# Minibinder edits against an Aphanomyces Rab-GAP TBC domain-containing protein

Target sequence: MSNHLAYSPTPEVDLSHASQSKRESSVLDQDLAVDLDAWRATALDGIDGCDRPMVWRVLLHVVGPHPTEWARELDVKRAGYSHLVRDQSPFHDNNLDHNLNVVTRRRDLVKEDETLLHDIQKDVARTHVALPFFSLHGMASDWMVRILFLFAKTHEDIGYSQGMHEILAPLLYVFGTDVDLAWSQHAEADAFAAFECIMHLLAPLHLTSKHQPTRTGVQVQMARLHTLLRQHDATVWLQLNSLGVHPEYYSFRWYITLLAHELEMNDTLRLWDALLADSKRFAFVHYVCVALILSHRHALLDRQADFGTCLTALQSKPTVGIEALLAKANQLREVDRRADLARVGRSTGGIGLSTK

Starting binder: MSKEEEKELGDELFEEASFVTLNVMKLNEELAKKQIKKIKEAKEKYPKEPVKRVIKRLKILILVLEKQGFDNYAKNTKEFLEELKKEVPVDD

The two are predicted to dock like this:
Amino acid sequence: MSNHLAYSPTPEVDLSHASQSKRESSVLDQDLAVDLDAWRATALDGIDGCDRPMVWRVLLHVVGPHPTEWARELDVKRAGYSHLVRDQSPFHDNNLDHNLNVVTRRRDLVKEDETLLHDIQKDVARTHVALPFFSLHGMASDWMVRILFLFAKTHEDIGYSQGMHEILAPLLYVFGTDVDLAWSQHAEADAFAAFECIMHLLAPLHLTSKHQPTRTGVQVQMARLHTLLRQHDATVWLQLNSLGVHPEYYSFRWYITLLAHELEMNDTLRLWDALLADSKRFAFVHYVCVALILSHRHALLDRQADFGTCLTALQSKPTVGIEALLAKANQLREVDRRADLARVGRSTGGIGLSTK
Amino acid sequence: MSKEEEKELGDELFEEASFVTLNVMKLNEELAKKQIKKIKEAKEKYPKEPVKRVIKRLKILILVLEKQGFDNYAKNTKEFLEELKKEVPVDD
Repeated sequence: MSNHLAYSPTPEVDLSHASQSKRESSVLDQDLAVDLDAWRATALDGIDGCDRPMVWRVLLHVVGPHPTEWARELDVKRAGYSHLVRDQSPFHDNNLDHNLNVVTRRRDLVKEDETLLHDIQKDVARTHVALPFFSLHGMASDWMVRILFLFAKTHEDIGYSQGMHEILAPLLYVFGTDVDLAWSQHAEADAFAAFECIMHLLAPLHLTSKHQPTRTGVQVQMARLHTLLRQHDATVWLQLNSLGVHPEYYSFRWYITLLAHELEMNDTLRLWDALLADSKRFAFVHYVCVALILSHRHALLDRQADFGTCLTALQSKPTVGIEALLAKANQLREVDRRADLARVGRSTGGIGLSTK
Repeated sequence: MSKEEEKELGDELFEEASFVTLNVMKLNEELAKKQIKKIKEAKEKYPKEPVKRVIKRLKILILVLEKQGFDNYAKNTKEFLEELKKEVPVDD
């Protein structure tokens, strides 16, 4: 029962664009759900750029698996976002300057909202500024500020934390650079929906539960990394531990941004193809982080290594390309998968037997 | 191995403190007080090493967070450290 608000009064670009119409017609002949397992398998190997915008919408559950329903599902979400913008946007329309996309802050914001907006603007101003899509004179920067502000206002249990702007940026980039204008014209609304979906998955991993503070949050993720490093490379683990190079000093940013700050945009997209395909709620990210540490192995084990040089290396870009990084991560995961199968038997189709 | 156990306790207390300071944009005073009480109890058993390690590592964490541009997390960590020093003074 999702068609009560199906029609938006806002004029929209005609959705009869040839590629959109062709896809809808082809699917309507068969009325088949997409094969999510096949799509996940493809995403693990990397998604072709022209397919990525739609595959990400599906993998994030912005839309369901039935292509015949996508237009309706998106129209509902886009209309909801339009209402939210009209009701709570921190900006109002300002057309006073020719050929300038000047966005003026609303004067009726309460003090808490002014502080929130300022914090968001500060972070967004530093986000991917070398990419034309995100330049301060481009509309994407203003879209990011509006998305993050409206998210924080409508999800007060999560709010806004530094790092969320780095989670949003790849989503907006993928949808906003879609060559199909029938889709990219809706990049802001669709990125908001995708951001809601991904934050629902990430918030339990990153934020502290007030009721169980020692068993949730990003610290649990960093502790898992530390354990996993020891299991796969005890020599590197011992070096970092003996020098006092603790995971909080280098991996906090890795987790709260899903490595988006550590990689160029195209490598981030390739990584996120694999992370979004992961059926275990981003568990693969731990193996990517170990592979990232090991990409610096030479520097970490150098005869002259000390706390400062090791930390600098770990804060640097990977020394290998993205495909080599992912291949190493997969190798590490396969080692663990095979070790687990040896302990519990390979033929158990359900939950493994625990005799603890 | 009492000395190594004291270092391990200091490391555990630091990890728990970083949990309080890294997981919120604003320092939660209730969680901070609870953690400071735990560190104070550890000082009563081991007067020097665990607390000294916590303080040293929090100072390093602040510098790292500032370098990374995480001003809000750095501020929370500084506030926690200042309260810790008031409640759990350490002799030279």

Every verdict on binding comes from a prediction of the interface, so structures and outcomes alike are computed rather than measured.

## Round 1

Problem. Binder Gln68, in helix 3, rests against target Arg253. What is the expected effect of Q68Y on binding?

Solution. Little effect is expected, so the starting design remains the parent, the best so far and the basis for the next edit. Tyrosine keeps the arginine contact and reaches target Gln315, apparently without much benefit.

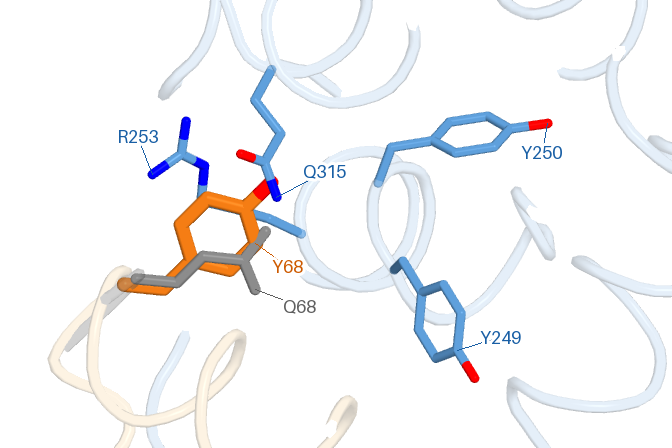
Q68Y near target Tyr249, Arg253 and Gln315, with the old side chain gray, the new one orange and target residues blue. In every panel, a dashed line is a polar contact in that particular model; the text goes by what most predictions agree on, which may be fewer bonds.

## Round 2

Problem. Binder Asn72, in helix 4, touches target Gln162 and hydrogen-bonds to it through the backbone. Briefly, what does N72Y do to binding?

Solution. The prediction hardly moves, and the parent stays. Tyrosine preserves both interactions, and the backbone bond probably has little use for a larger side chain.

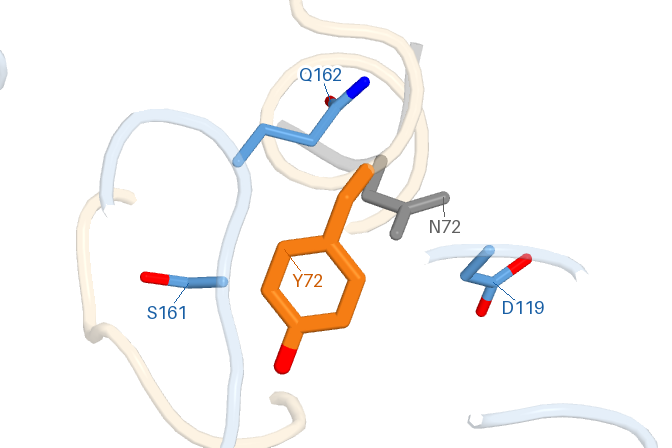
N72Y beside target Asp119, Ser161 and Gln162.

## Round 3

Problem. Binder Val64, in helix 3, lies against target Tyr249. Does V64N improve or worsen predicted binding?

Solution. Neither; it looks neutral and is set aside. Asparagine trades that contact for a hydrogen bond to target Gln315, while binder Arg57 and Gln68 gain hydrogen bonds to target Tyr249. The polar gains may offset the lost nonpolar packing.

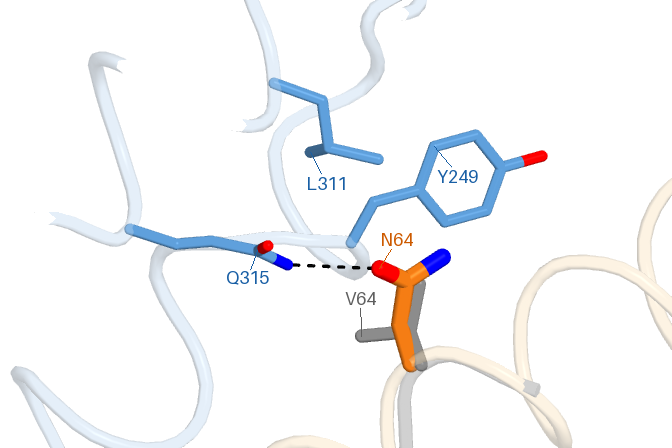
V64N with target Tyr249, Leu311 and Gln315.

## Round 4

Problem. Binder Phe19, in helix 1, contacts target Thr208, Pro213, Thr214, Thr216 and Gln219, a stretch that is largely loop. In the model, does F19Y tighten or loosen the complex?

Solution. Neither; modelled binding is about the same, and the parent stands. Tyrosine hydrogen-bonds to Thr208 and still touches it and Gln219, but loses the other target contacts, perhaps an even exchange.

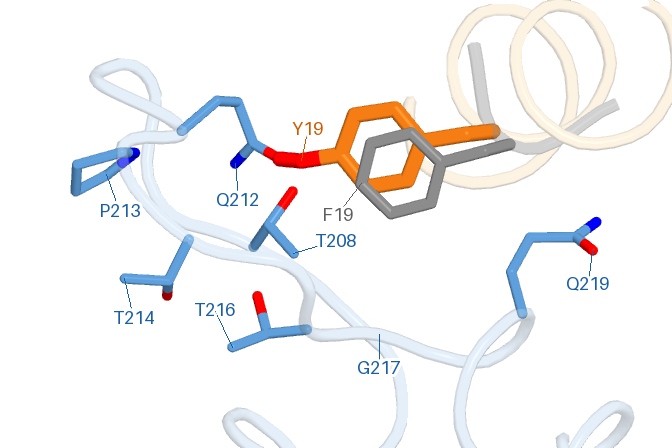
F19Y near target Thr208, Pro213, Thr214 and Gln219.

## Round 5

Problem. Binder Gly69, in the loop after helix 3, hydrogen-bonds through its backbone to target Gln162. What effect should we expect from G69D?

Solution. Binding is expected to stay level, so glycine remains. Aspartate keeps that bond and adds contact and a backbone hydrogen bond with target Arg126. Losing glycine's conformational freedom may cancel the gain.

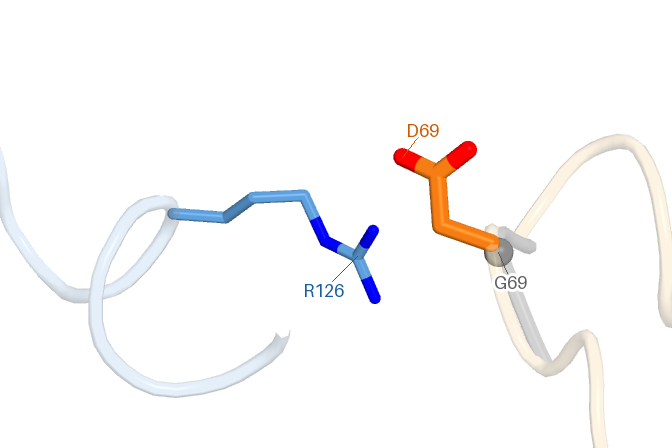
G69D beside target Arg126.

## Round 6

Problem. Binder Asn72 meets target Gln162 through both packing and a backbone bond. In short, how does N72T affect binding?

Solution. No real effect is predicted, and the parent is kept. Threonine loses the packing but retains the bond. Since asparagine, tyrosine and threonine fare alike, the backbone seems to be what counts here.

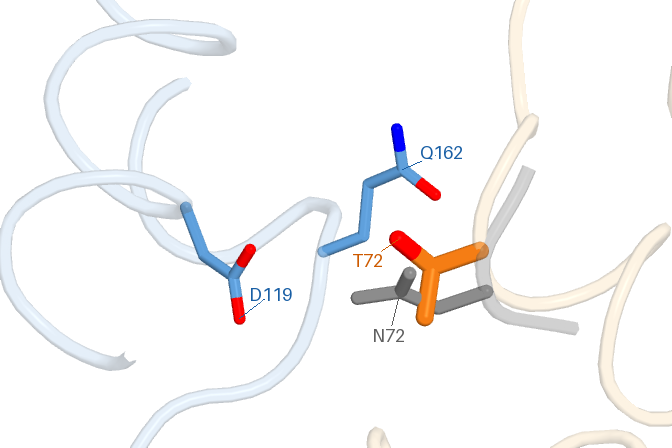
N72T with target Asp119 and Gln162.

## Round 7

Problem. Binder Glu15, in helix 1, only grazes target Gln219. Can you tell whether E15M improves or worsens binding?

Solution. It looks neutral in the prediction and is not adopted. Methionine makes the same glancing contact, probably too slight for charge or hydrophobicity to matter.

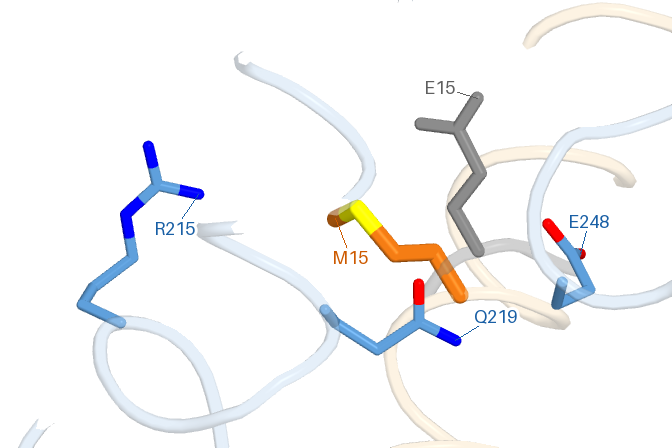
E15M near target Arg215, Gln219 and Glu248.

## Round 8

Problem. The ring of binder Phe19 lies along the target loop around Pro213 and against Gln219. Does F19A tighten or loosen the modelled complex?

Solution. It tightens the modelled complex, and this variant becomes the parent. Alanine retains only the Gln219 packing, while binder Met25 gains contact with target Asp119. Alanine outranks both phenylalanine and tyrosine, which suggests that an aromatic ring crowds this loop and a small residue lets the binder settle better.

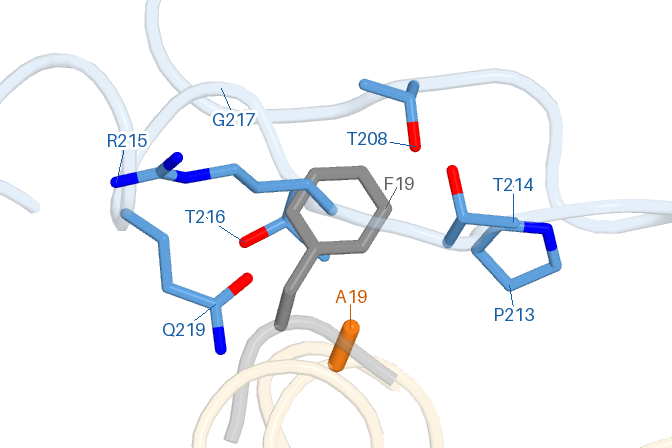
F19A near target Thr208, Pro213, Thr214 and Gln219.

## Round 9

Problem. Binder Phe14, in helix 1, leans on target Glu248. What is the expected effect of F14K?

Solution. It is expected to diminish binding greatly, so the F19A parent stays. Lysine finds no lasting partner, although its charge complements glutamate. The binder shifts: its Ser18 loses a hydrogen bond to target Gln219, and its Leu22 now meets target Gln219 and Met222. The ring probably supplies a rigid surface that holds helix 1 in place.

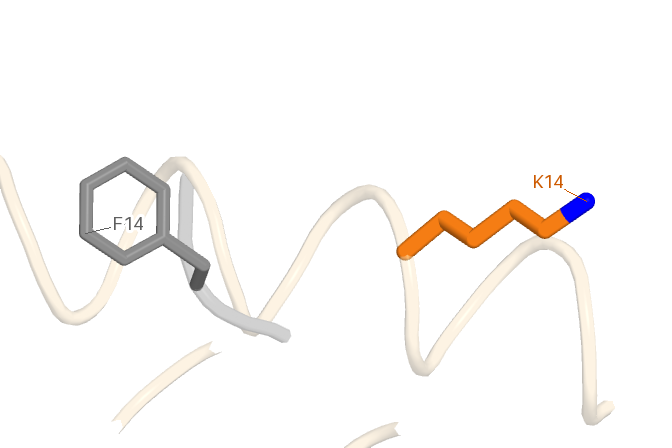
F14K, with the old binder laid onto the new pose and no target residue close enough to draw.

## Round 10

Problem. Binder Val64 sits against the ring of target Tyr249. Briefly, what does V64I mean for binding?

Solution. Predicted binding is much the same, and valine stays. Isoleucine keeps that contact and extends to target Leu311, while binder Met25 loses touch with target Gln162. Given the asparagine result, this position appears tolerant.

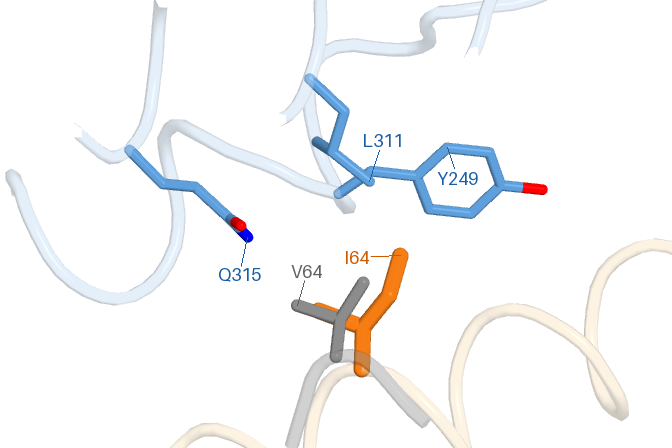
V64I with target Tyr249, Leu311 and Gln315.

## Round 11

Problem. Binder Lys67, in helix 3, just brushes target Gln315 in the parent. Is K67Y predicted to improve or worsen binding to the target?

Solution. Neither; it looks neutral in the model, so the parent holds. Tyrosine makes fuller contact with Gln315, but as in round 1, a ring against this polar side chain seems to add little.

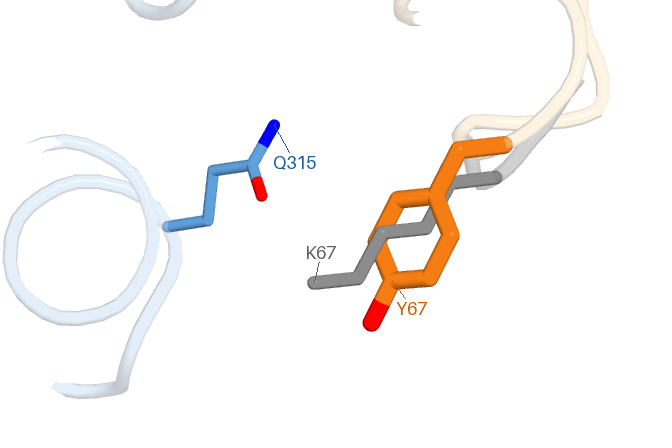
K67Y beside target Gln315.

## Round 12

Problem. Binder Arg57, in helix 3, touches target His246 and forms a salt bridge with target Glu248. In the model, does R57D tighten or loosen the complex?

Solution. The modelled complex tightens, and R57D joins F19A in the parent. Aspartate gives up the salt bridge but hydrogen-bonds to target His246 and, through its backbone, to target Tyr249. Binder Asp11 and Phe14 now reach His246 too, and binder Lys7 bonds to the backbone of target Asn241. The shorter side chain plausibly lets helix 1 close in on this patch.

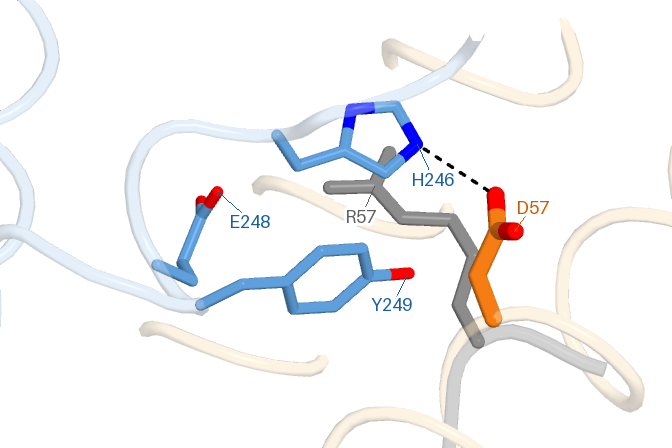
R57D with target His246, Glu248 and Tyr249.

## Round 13

Problem. Binder Val24, in the loop after helix 1, has no persistent contact with the target. What effect is expected of V24S?

Solution. Essentially none is expected, and the parent carries on. Serine also makes no stable contact, which probably explains the indifference.

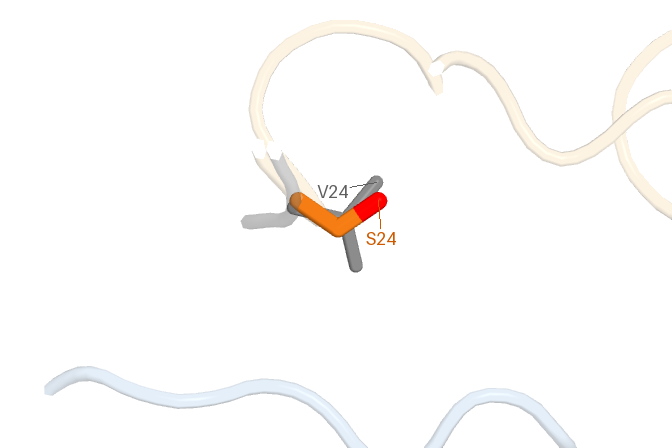
V24S, with no target residue near enough to draw.

## Round 14

Problem. Binder Gln68 lies alongside target Arg253. How does Q68E affect binding?

Solution. Computed binding barely changes, so glutamine stays. Glutamate forms a salt bridge with that arginine, but the cost of drawing both charges away from water may absorb the benefit.

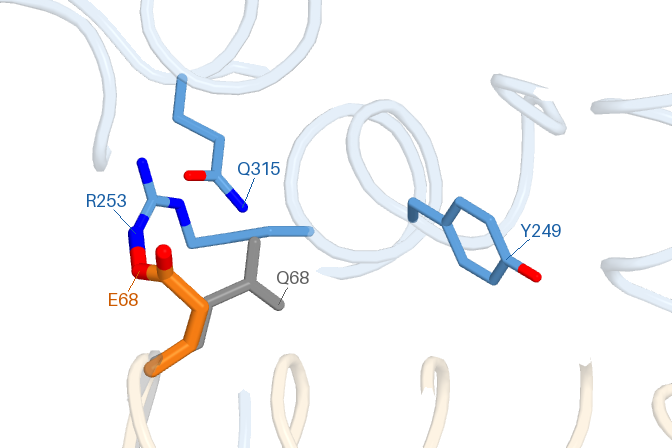
Q68E near target Tyr249, Arg253 and Gln315.

## Round 15

Problem. Binder Phe14 now contacts target His246, Glu248 and Tyr249. Can you tell whether F14N improves or worsens binding?

Solution. It sharply worsens predicted binding, and the parent is retained. Asparagine holds none of these contacts, the pose moves, and binder Lys7 and Ser18 lose their hydrogen bonds to target Asn241 and Gln219, respectively. Charged and neutral polar replacements both fare badly, pointing to loss of the large nonpolar ring as the likely cause.

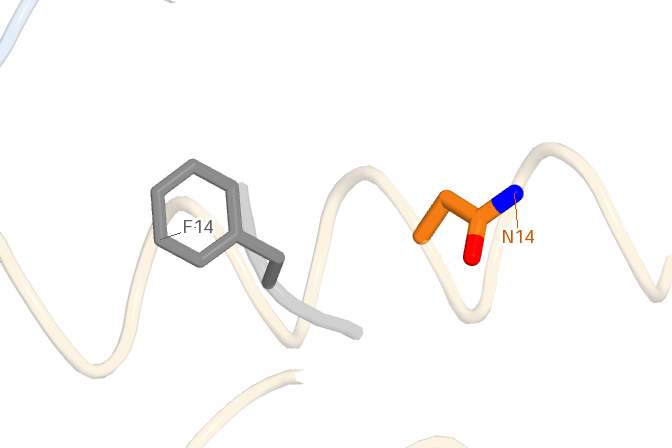
F14N, with the old binder overlaid on the new pose and no target residue close enough to draw.

## What the target favors

The best design carries F19A and R57D, and its interface is confidently predicted and ranks far above that of the start.

Final binder: MSKEEEKELGDELFEEASAVTLNVMKLNEELAKKQIKKIKEAKEKYPKEPVKRVIKDLKILILVLEKQGFDNYAKNTKEFLEELKKEVPVDD

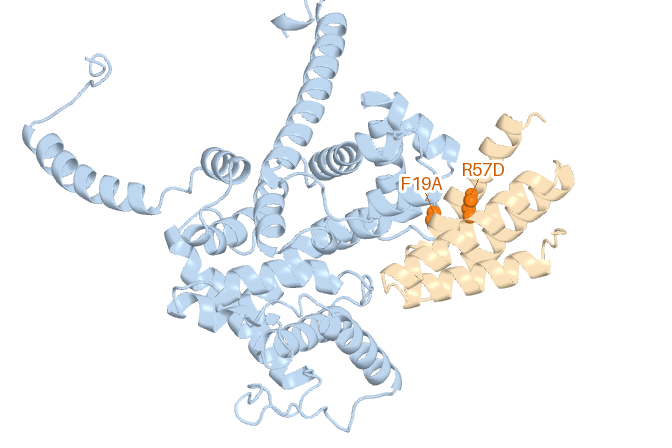
The whole final complex, target pale blue and binder pale orange, with the side chains changed by F19A and R57D as orange spheres.

The predictions favor phenylalanine at binder position 14, against target His246, Glu248 and Tyr249. They prefer a small residue at 19, beside target Gln219, and a short hydrogen-bonding aspartate at 57, facing target His246.

In the final model, binder Leu22, Leu65, Phe70 and Tyr73 gather around target Phe252, binder Ile60 and Leu61 cover target Tyr249, and binder Asp71 pairs with target Lys122. These positions are unedited, so their preference for nonpolar or acidic side chains is inferred from contacts alone. The binder backbone at 69, 71 and 72 bonds to target Gln162.

The predictions disfavor polar replacements at 14, aromatic bulk at 19 and arginine at 57. Binder positions 15, 24, 64, 67, 68, 69 and 72 tolerate the edits tried, and an extra contact there is not enough to raise predicted binding.